Client: The target is an HPt domain-containing protein from Aureimonas.

Target sequence: MAAIAPHVLDATPAKEGAAHLCPSRGRPIDLVHLTRQTLGDLALEREVLGLMQRQILAVADRLDLATEAERRQIAHALKGTARNVGAFALSAAAEALETVPGSLPACGALKAEMRRASVFIRSLGG

Starting minibinder: MKLKKFSEFNEEFESFEEYAKSRLKYYKSQGIKDPEKFKILFKVIKNIFLSDDDEVIDELLKL

Predicted starting complex, target first:
Amino acid sequence: MAAIAPHVLDATPAKEGAAHLCPSRGRPIDLVHLTRQTLGDLALEREVLGLMQRQILAVADRLDLATEAERRQIAHALKGTARNVGAFALSAAAEALETVPGSLPACGALKAEMRRASVFIRSLGG
Amino acid sequence: MKLKKFSEFNEEFESFEEYAKSRLKYYKSQGIKDPEKFKILFKVIKNIFLSDDDEVIDELLKL
Repeated sequence: MAAIAPHVLDATPAKEGAAHLCPSRGRPIDLVHLTRQTLGDLALEREVLGLMQRQILAVADRLDLATEAERRQIAHALKGTARNVGAFALSAAAEALETVPGSLPACGALKAEMRRASVFIRSLGG
Repeated sequence: MKLKKFSEFNEEFESFEEYAKSRLKYYKSQGIKDPEKFKILFKVIKNIFLSDDDEVIDELLKL
């Protein structure tokens, strides 16, 4: 539905959704990868995405308060989940933090990718 | 550790193995029997609980 009159100011990124994005594949999750992993089963795909989103939400507040050992464990878990689901940027950010758990920039980058992935998953369901 | 236990995700089950077996039974009852479809589900559940038990995954895939 696009009944709103076109304004060319800054409307492009807020209104078009993901389908008109740059061909560089900037999406947080490669849905083609996920569909291949689930052999096209939509219920299974939704369950797997839901599990990753719950993991993201469960650990989001803990990263700031975590010890380095805890950050390493969280990052390890997120890396595995994200790689399996096709959230490859999230997986790379998680791997960076796992490698250097005391890095504030790596922690910030991971949180940014967690938010990107969570927002994207929510957009698919709602 | 302070990572969320699986029971906090689903209070019916204490382990990823119990949850994974329940989901396998459910999907099989829906006619989905291809073991490759379950591989990603089991890997994701394993990663959430930081489980190193790949033998359980192999056993579940044989059911």

Consultant: All structures and outcomes here are computed rather than measured, with binding predicted from a model's score for the interface.

Client: What happens with binder edits Leu3 to Asn and Asp34 to Glu?

Consultant: Both sit in loops, Leu3 grazing target Val59 and Arg62, and Asp34 resting against target Leu39. Predicted binding is about the same, so the starting design remains the running best. Asn3 still brushes Arg62, while Glu34 only skims Leu39, suggesting that neither original contact contributes much.

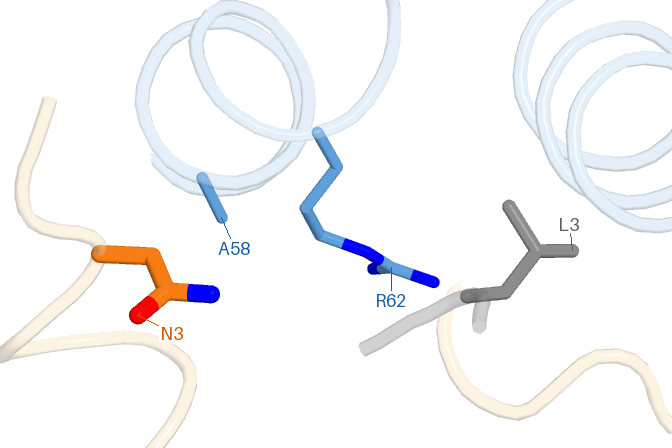
Leu3 to Asn, with the old side chain in gray, the new one in orange, and target Ala58 and Arg62 in blue. These views use one predicted model apiece and draw its polar contacts as dashes; only those that persist from model to model count as bonds in the text.

Client: What about Ile40 to Tyr and Ile45 to Leu, in the binder's second helix?

Consultant: Ile40 nestles among target Gln37, Val48 and Asn84, and Ile45 lightly touches target Leu51. Predicted affinity falls, and the edits are dropped. There is no reliable pose to inspect. Tyrosine may be too bulky for position 40, though the leucine could also be responsible.

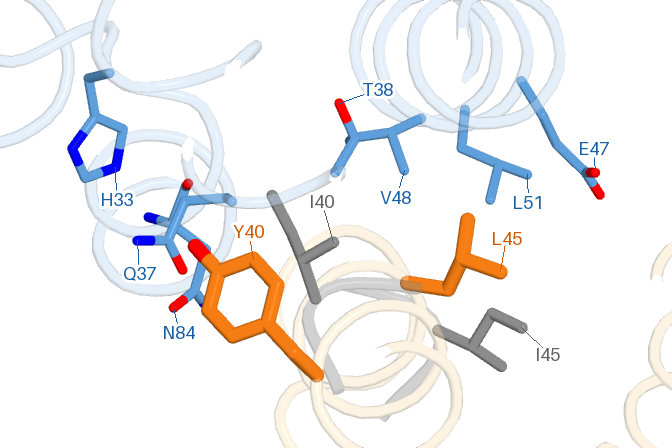
Ile40 to Tyr and Ile45 to Leu, overlaid on the earlier pose near target Gln37, Val48, Leu51 and Asn84.

Client: And Met1 to Val with Leu3 to Phe?

Consultant: In the binder's opening loop, Met1 has no lasting contact and Leu3 only grazes target Val59 and Arg62. Computed binding hardly moves, so neither edit is kept. Val1 reaches target Gln73, while Phe3 finds no steady partner. This end of the chain seems tolerant.

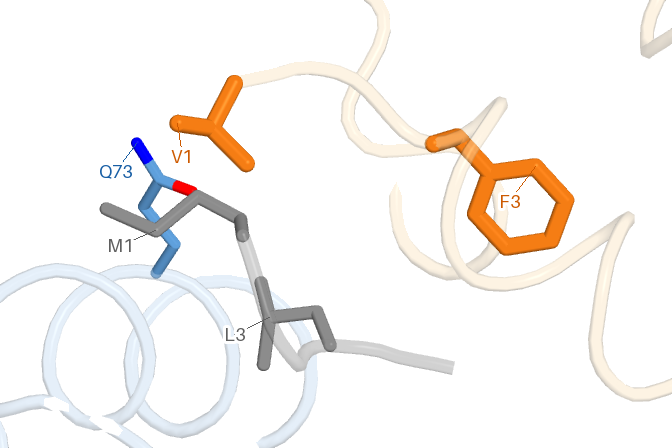
Met1 to Val and Leu3 to Phe, shown with target Gln73.

Client: How do Tyr19 to Leu, Leu41 to Val and Ile48 to Val fare?

Consultant: Tyr19, in the first helix, hydrogen-bonds to target Glu47. In the second, Leu41 lies against target Leu44, Glu47 and Val48, and Ile48 against target Leu51 and Gln55. Predicted binding is much weaker, and the variant is discarded without a dependable pose. Leucine cannot make that hydrogen bond, and both valines shorten packing side chains, so several losses may add up.

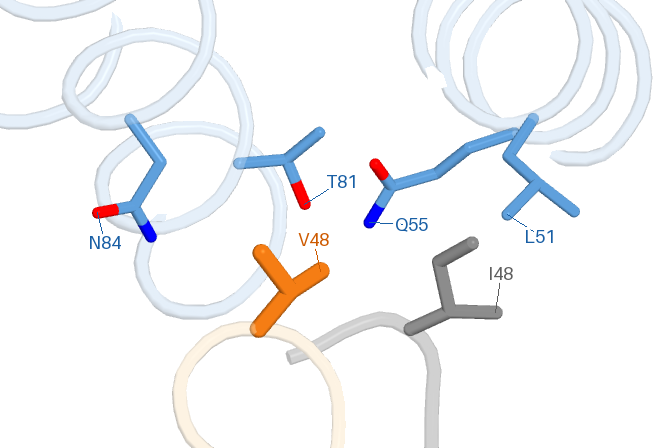
Ile48 to Val, overlaid on the earlier pose beside target Leu51, Gln55, Thr81 and Asn84.

Client: What of Leu3 to Ile, Lys4 to Arg and Lys37 to Leu?

Consultant: Leu3 has only its glancing contacts and Lys4 no steady one, while Lys37, in the second helix, leans on target Leu39. The variant is inferior by the score and is set aside. Its placement is uncertain, but a branched hydrophobic residue at 37 may be a poor neighbor for acidic target Asp41.

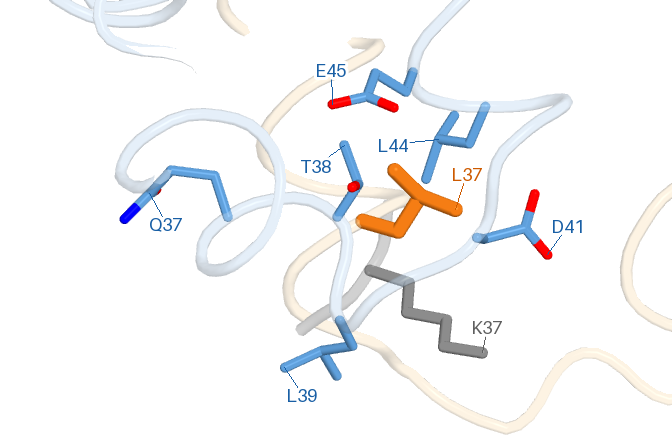
Lys37 to Leu, overlaid on the earlier pose near target Leu39, Asp41 and Leu44.

Client: What comes of Lys4 to Phe, Tyr19 to Ser and Glu36 to Trp?

Consultant: Lys4 has no regular partner, Tyr19 bonds to target Glu47, and Glu36, in the second helix, skims target Gln37 and Leu39. Computed binding goes down sharply, so the starting design stays. No clear pose emerges. Losing the Tyr19 ring is a plausible cause, though two new bulky aromatics complicate the reading.

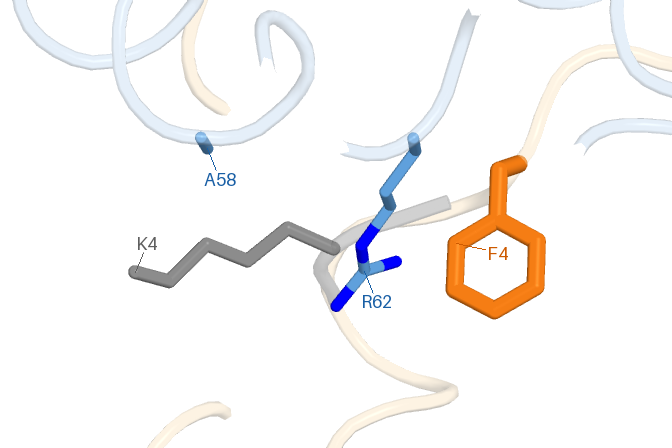
Lys4 to Phe, overlaid on the earlier pose near target Ala58 and Arg62.

Client: And Ser7 to His with Ile48 to Tyr?

Consultant: Loop residue Ser7 makes no steady contact, and Ile48 meets target Leu51 and Gln55. Predicted affinity rises, making this the running best. Tyr48 lies against target Arg54 and Gln55, His7 stays unengaged, and binder Asn47 loses contact with target Gly80. The ring probably offers those long side chains a broader surface, although the two edits are not separated.

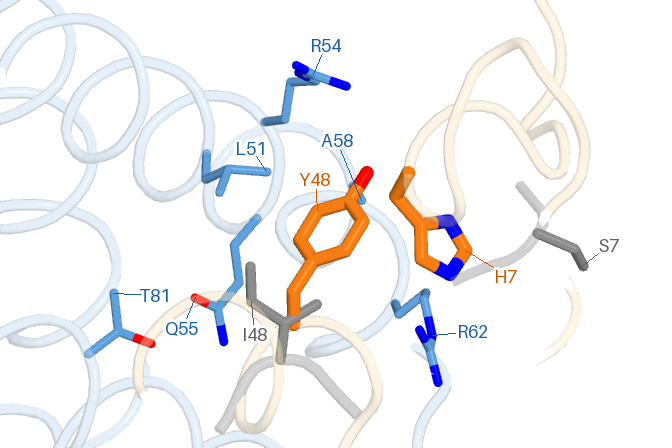
Ile48 to Tyr and Ser7 to His, with target residues including Leu51, Arg54 and Gln55.

Client: From there, what do Tyr27 to Asn and Lys43 to Arg do?

Consultant: Tyr27, in the first helix, covers target Leu44 and Glu47 and hydrogen-bonds to Glu47 and the target's Ala43 backbone. Lys43, in the second, touches target Asn84. The calculation strongly disfavors the pair, which is dropped. Arg43 keeps the Asn84 contact but Asn27 holds nothing, pointing to the missing ring as the likely cost.

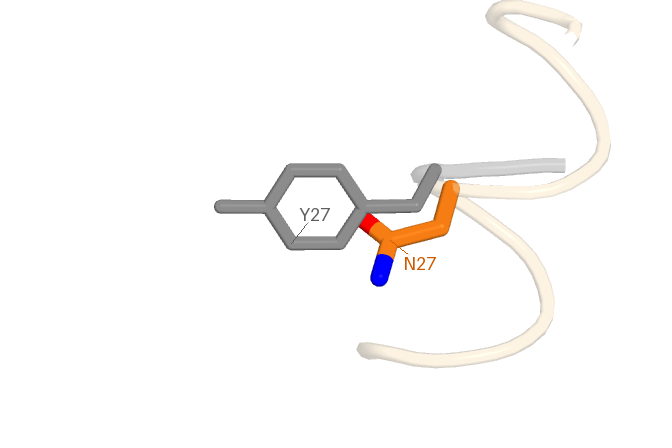
Tyr27 to Asn, with no target residue close enough to be drawn.

Client: How about Tyr19 to Gln and Tyr48 to Lys?

Consultant: Tyr19 now only brushes target Glu47 and Leu51, while Tyr48 rests on target Arg54 and Gln55. Predicted affinity falls steeply, and both tyrosines stay. Without a trustworthy pose, I can only infer that Lys48 might repel Arg54, and that Tyr19 might support the binder's own fold.

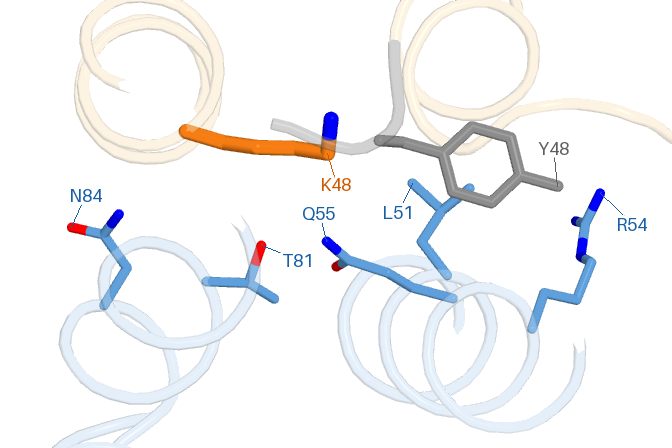
Tyr48 to Lys, overlaid on the earlier pose near target Leu51, Arg54 and Gln55.

Client: What happens with Tyr27 to Arg and Glu36 to His?

Consultant: Tyr27 engages target Ala43, Leu44 and Glu47, and Glu36 grazes target Gln37 and Leu39. This variant is far inferior by the score and is not kept. Arg27 touches Leu44 and forms salt bridges with target Asp41 and Glu47, while His36 skims Gln37. Those contacts do not explain the loss, though binder Arg23 stops packing against Glu47, so the arginines may compete.

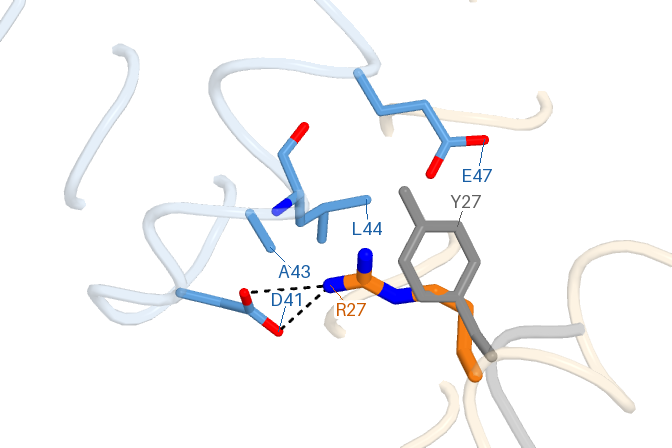
Tyr27 to Arg among target Asp41, Ala43, Leu44 and Glu47.

Client: And Arg23 to Gly with Ile32 to Ser?

Consultant: Arg23, in the first helix, lies along target Glu47 and forms a salt bridge with it. Loop residue Ile32 just reaches target Asp41. Predicted binding is far weaker, with no settled pose, so the running best stands. Glycine removes the charge pair and may loosen the helix, and the serine could add to the loss.

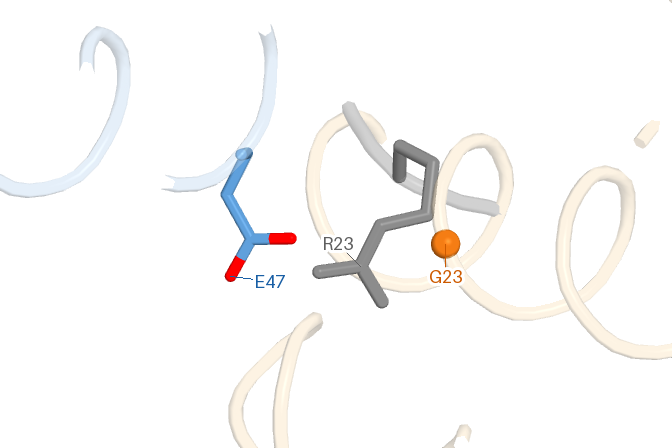
Arg23 to Gly opposite target Glu47.

Client: What about Leu3 to Phe and Phe38 to Ser?

Consultant: Leu3 has no steady contact in the running best, and Phe38, in the second helix, presses on target Leu44. Computed binding drops a long way, and the edits are discarded. The pose is unresolved, but Phe3 is tolerated in an earlier variant, so suspicion falls on losing Phe38.

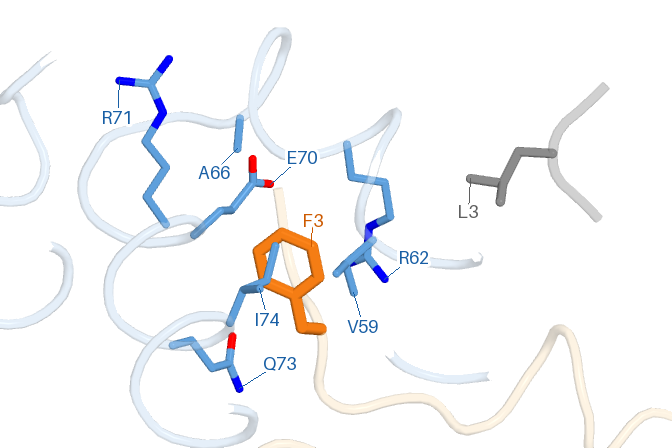
Leu3 to Phe, overlaid on the earlier pose near target Val59, Arg62, Gln73 and Ile74.

Client: How do Tyr27 to Glu, Val44 to Tyr and Asn47 to Asp fare?

Consultant: Tyr27 holds target Ala43, Leu44 and Glu47. On the second helix, Val44 fits against target Leu51 and Thr81, and Asn47 against target Ala77. The set is heavily disfavored by the calculation and left behind, with no reliable placement. Glu27 would put like charges together at Glu47, and Tyr44 may overfill the valine's space.

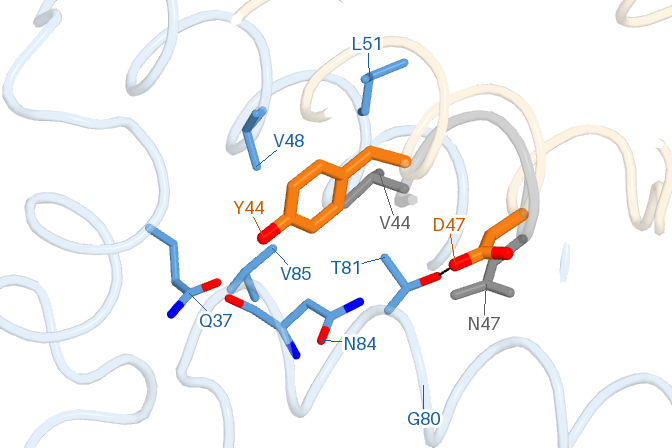
Val44 to Tyr and Asn47 to Asp, with target Val48, Leu51, Gly80, Thr81 and Asn84.

Client: What of Ile40 to Val and Tyr48 to Phe?

Consultant: Ile40 contacts target Gln37, Thr38, Val48 and Asn84, and Tyr48 contacts target Arg54 and Gln55. Predicted affinity is essentially level, so the running best is unchanged. Val40 retains Gln37 and Asn84, while Phe48 keeps both partners and adds target Leu51. The ring at 48 seems to matter more than its hydroxyl.

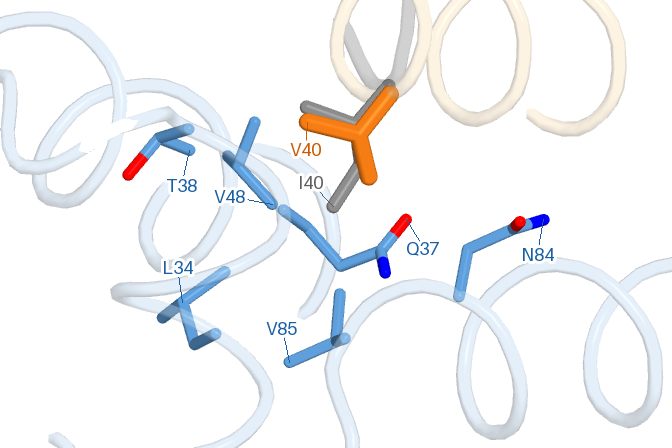
Ile40 to Val near target Gln37, Thr38, Val48 and Asn84.

Client: And Phe38 to Ser with Asp52 to Gly?

Consultant: Phe38 sits against target Leu44, and loop residue Asp52 has no lasting contact. Predicted binding is much weaker, no dependable pose results, and neither edit is kept. Two large losses now share Ser38, suggesting that the phenylalanine matters, whether for covering Leu44 or for bracing the binder's helices.

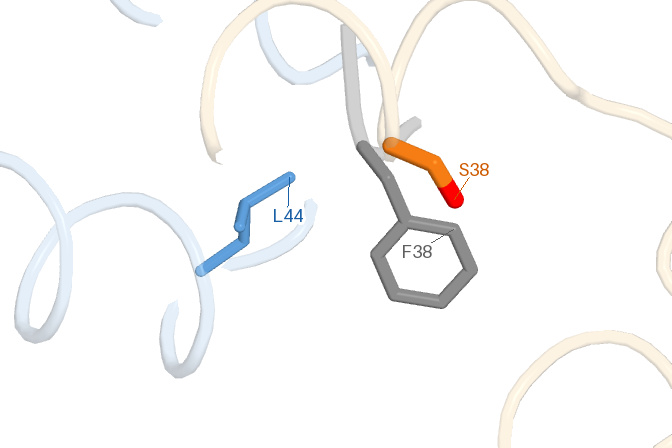
Phe38 to Ser beside target Leu44.

Client: What do Phe6 to Tyr and Asn10 to Ile do?

Consultant: Both lie in the opening loop, without steady target contacts. Computed binding goes up, and this becomes the running best. Ile10 reaches target Leu51, while Tyr6 remains unengaged. Binder Glu11 gains a salt bridge to target Arg54 and binder Asn47 a hydrogen bond to target Thr81, though binder Lys43 leaves target Asn84. Extra hydrophobic cover or a repositioned loop may explain the gain.

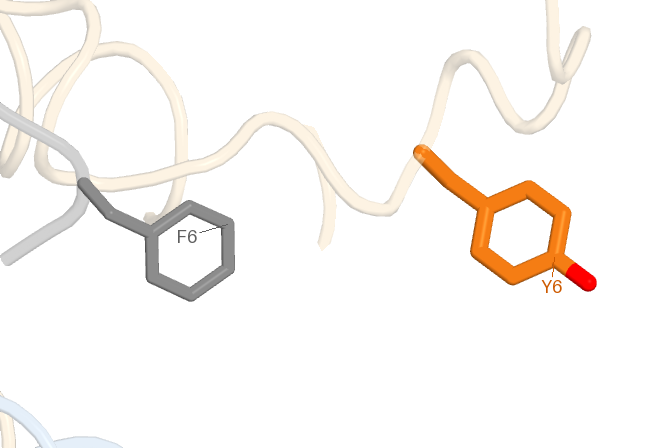
Phe6 to Tyr, with no target residue near enough to be drawn.

Client: How about Glu11 to Asp, Tyr27 to Phe and Ile40 to Val?

Consultant: Glu11 pairs with target Arg54, Tyr27 covers target Leu44 and hydrogen-bonds to Glu47, and Ile40 meets target Gln37, Val48 and Asn84. The variant is superior by the score, and all three edits carry forward. Asp11 lets go, Val40 keeps Gln37 and Asn84, and Phe27 spreads over target Ala43, Leu44 and Glu47. Binder Ile32 and Lys37 close in on Leu44 as binder Leu41 leaves it, and Ile10 loses target Leu51. Better nonpolar packing around Leu44 may outweigh the lost bonds.

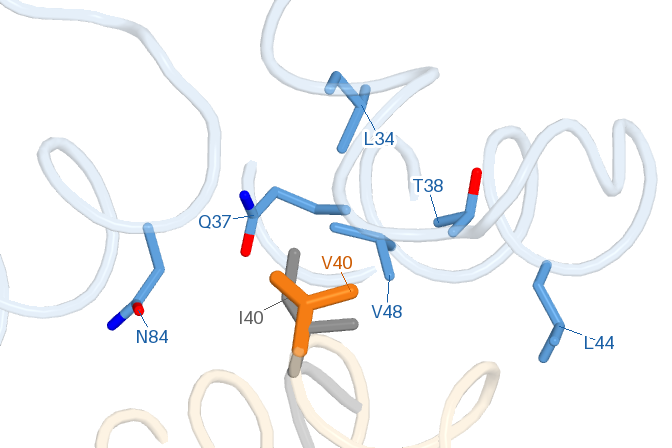
Ile40 to Val, with target Gln37, Thr38, Leu44, Val48 and Asn84.

Client: What comes of Lys5 to Gln, Glu8 to Met and Lys37 to Arg?

Consultant: In the opening loop, Lys5 has no steady partner and Glu8 forms a salt bridge with target Arg54. Lys37 lies across target Leu39 and Leu44 and pairs with target Asp41. Predicted affinity falls sharply, so the edits are dropped. Gln5 is unengaged, Met8 only brushes Arg54, and Arg37 holds just Leu39, adding a hydrogen bond to its backbone. Losing both salt bridges is the likely cost.

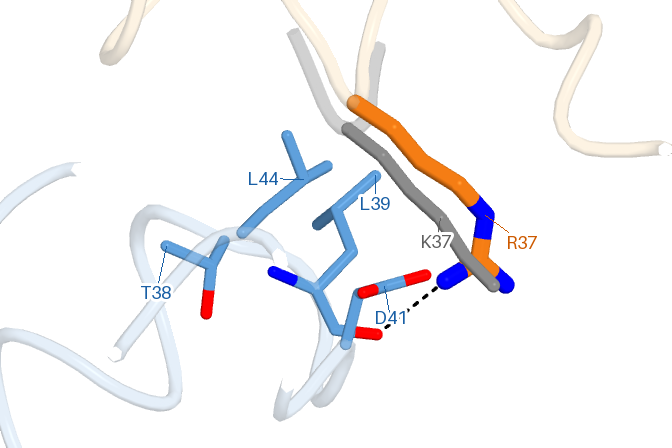
Lys37 to Arg near target Thr38, Leu39, Asp41 and Leu44.

Client: And Lys5 to Thr with Phe27 to Tyr?

Consultant: Lys5 makes no lasting contact, and Phe27 covers target Ala43, Leu44 and Glu47. Computed binding goes down, and the running best stands. Thr5 is unengaged. Tyr27 regains hydrogen bonds to Glu47 and the Ala43 backbone, but binder Ile32 loses target Asp41 and Leu44. The hydroxyl may disturb neighboring packing, though an effect of Thr5 cannot be excluded.

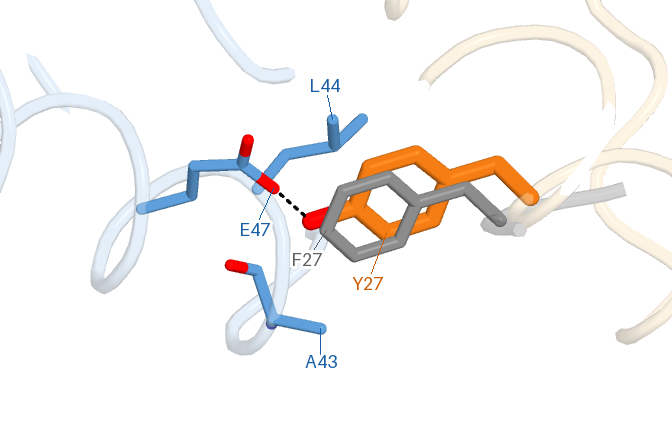
Phe27 to Tyr against target Ala43, Leu44 and Glu47.

Client: Which design is best overall?

Consultant: It combines Phe6 to Tyr, Ser7 to His, Asn10 to Ile, Glu11 to Asp, Tyr27 to Phe, Ile40 to Val and Ile48 to Tyr. Its predicted binding is far stronger than the starting design's, and its interface is modelled with confidence.

Its sequence is: MKLKKYHEFIDEFESFEEYAKSRLKYFKSQGIKDPEKFKVLFKVIKNYFLSDDDEVIDELLKL

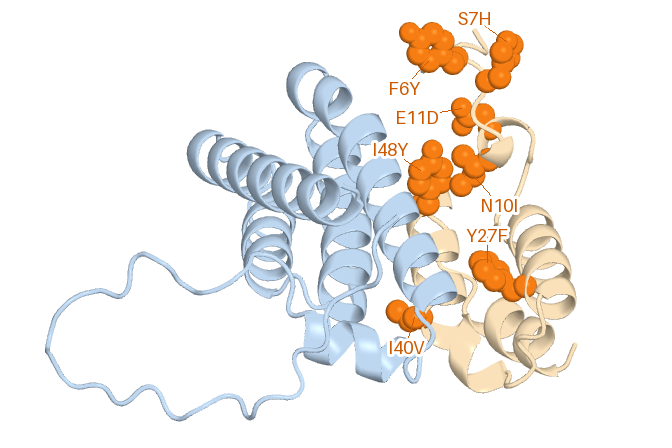
The whole final complex, with the target in pale blue, the binder in pale orange and side chains that differ from the start as orange spheres.

Client: What does this target want from a binder?

Consultant: Every variant combines edits, so single-position preferences are inferences. The predictions favor nonpolar cover around target Leu44, from binder Phe27, Ile32 and Phe38. Along the second helix, they favor valine or isoleucine at 40, retaining Leu41, Val44 and Ile45 over target Val48 and Leu51, and an aromatic ring at 48 against target Leu51, Arg54 and Gln55. Salt bridges border this patch, with binder Glu8, Arg23 and Lys37 meeting target Arg54, Glu47 and Asp41, respectively. Binder Tyr19 also appears worth keeping, while positions 1 and 3 seem permissive.

The calculation disfavors variants that trade the binder's rings at 19, 27, 38 or 48 for small or charged side chains, put tyrosine at 40 or 44, or replace the salt-bridging residues. At position 27 especially, it appears to favor a well-fitted ring over additional polar bonds.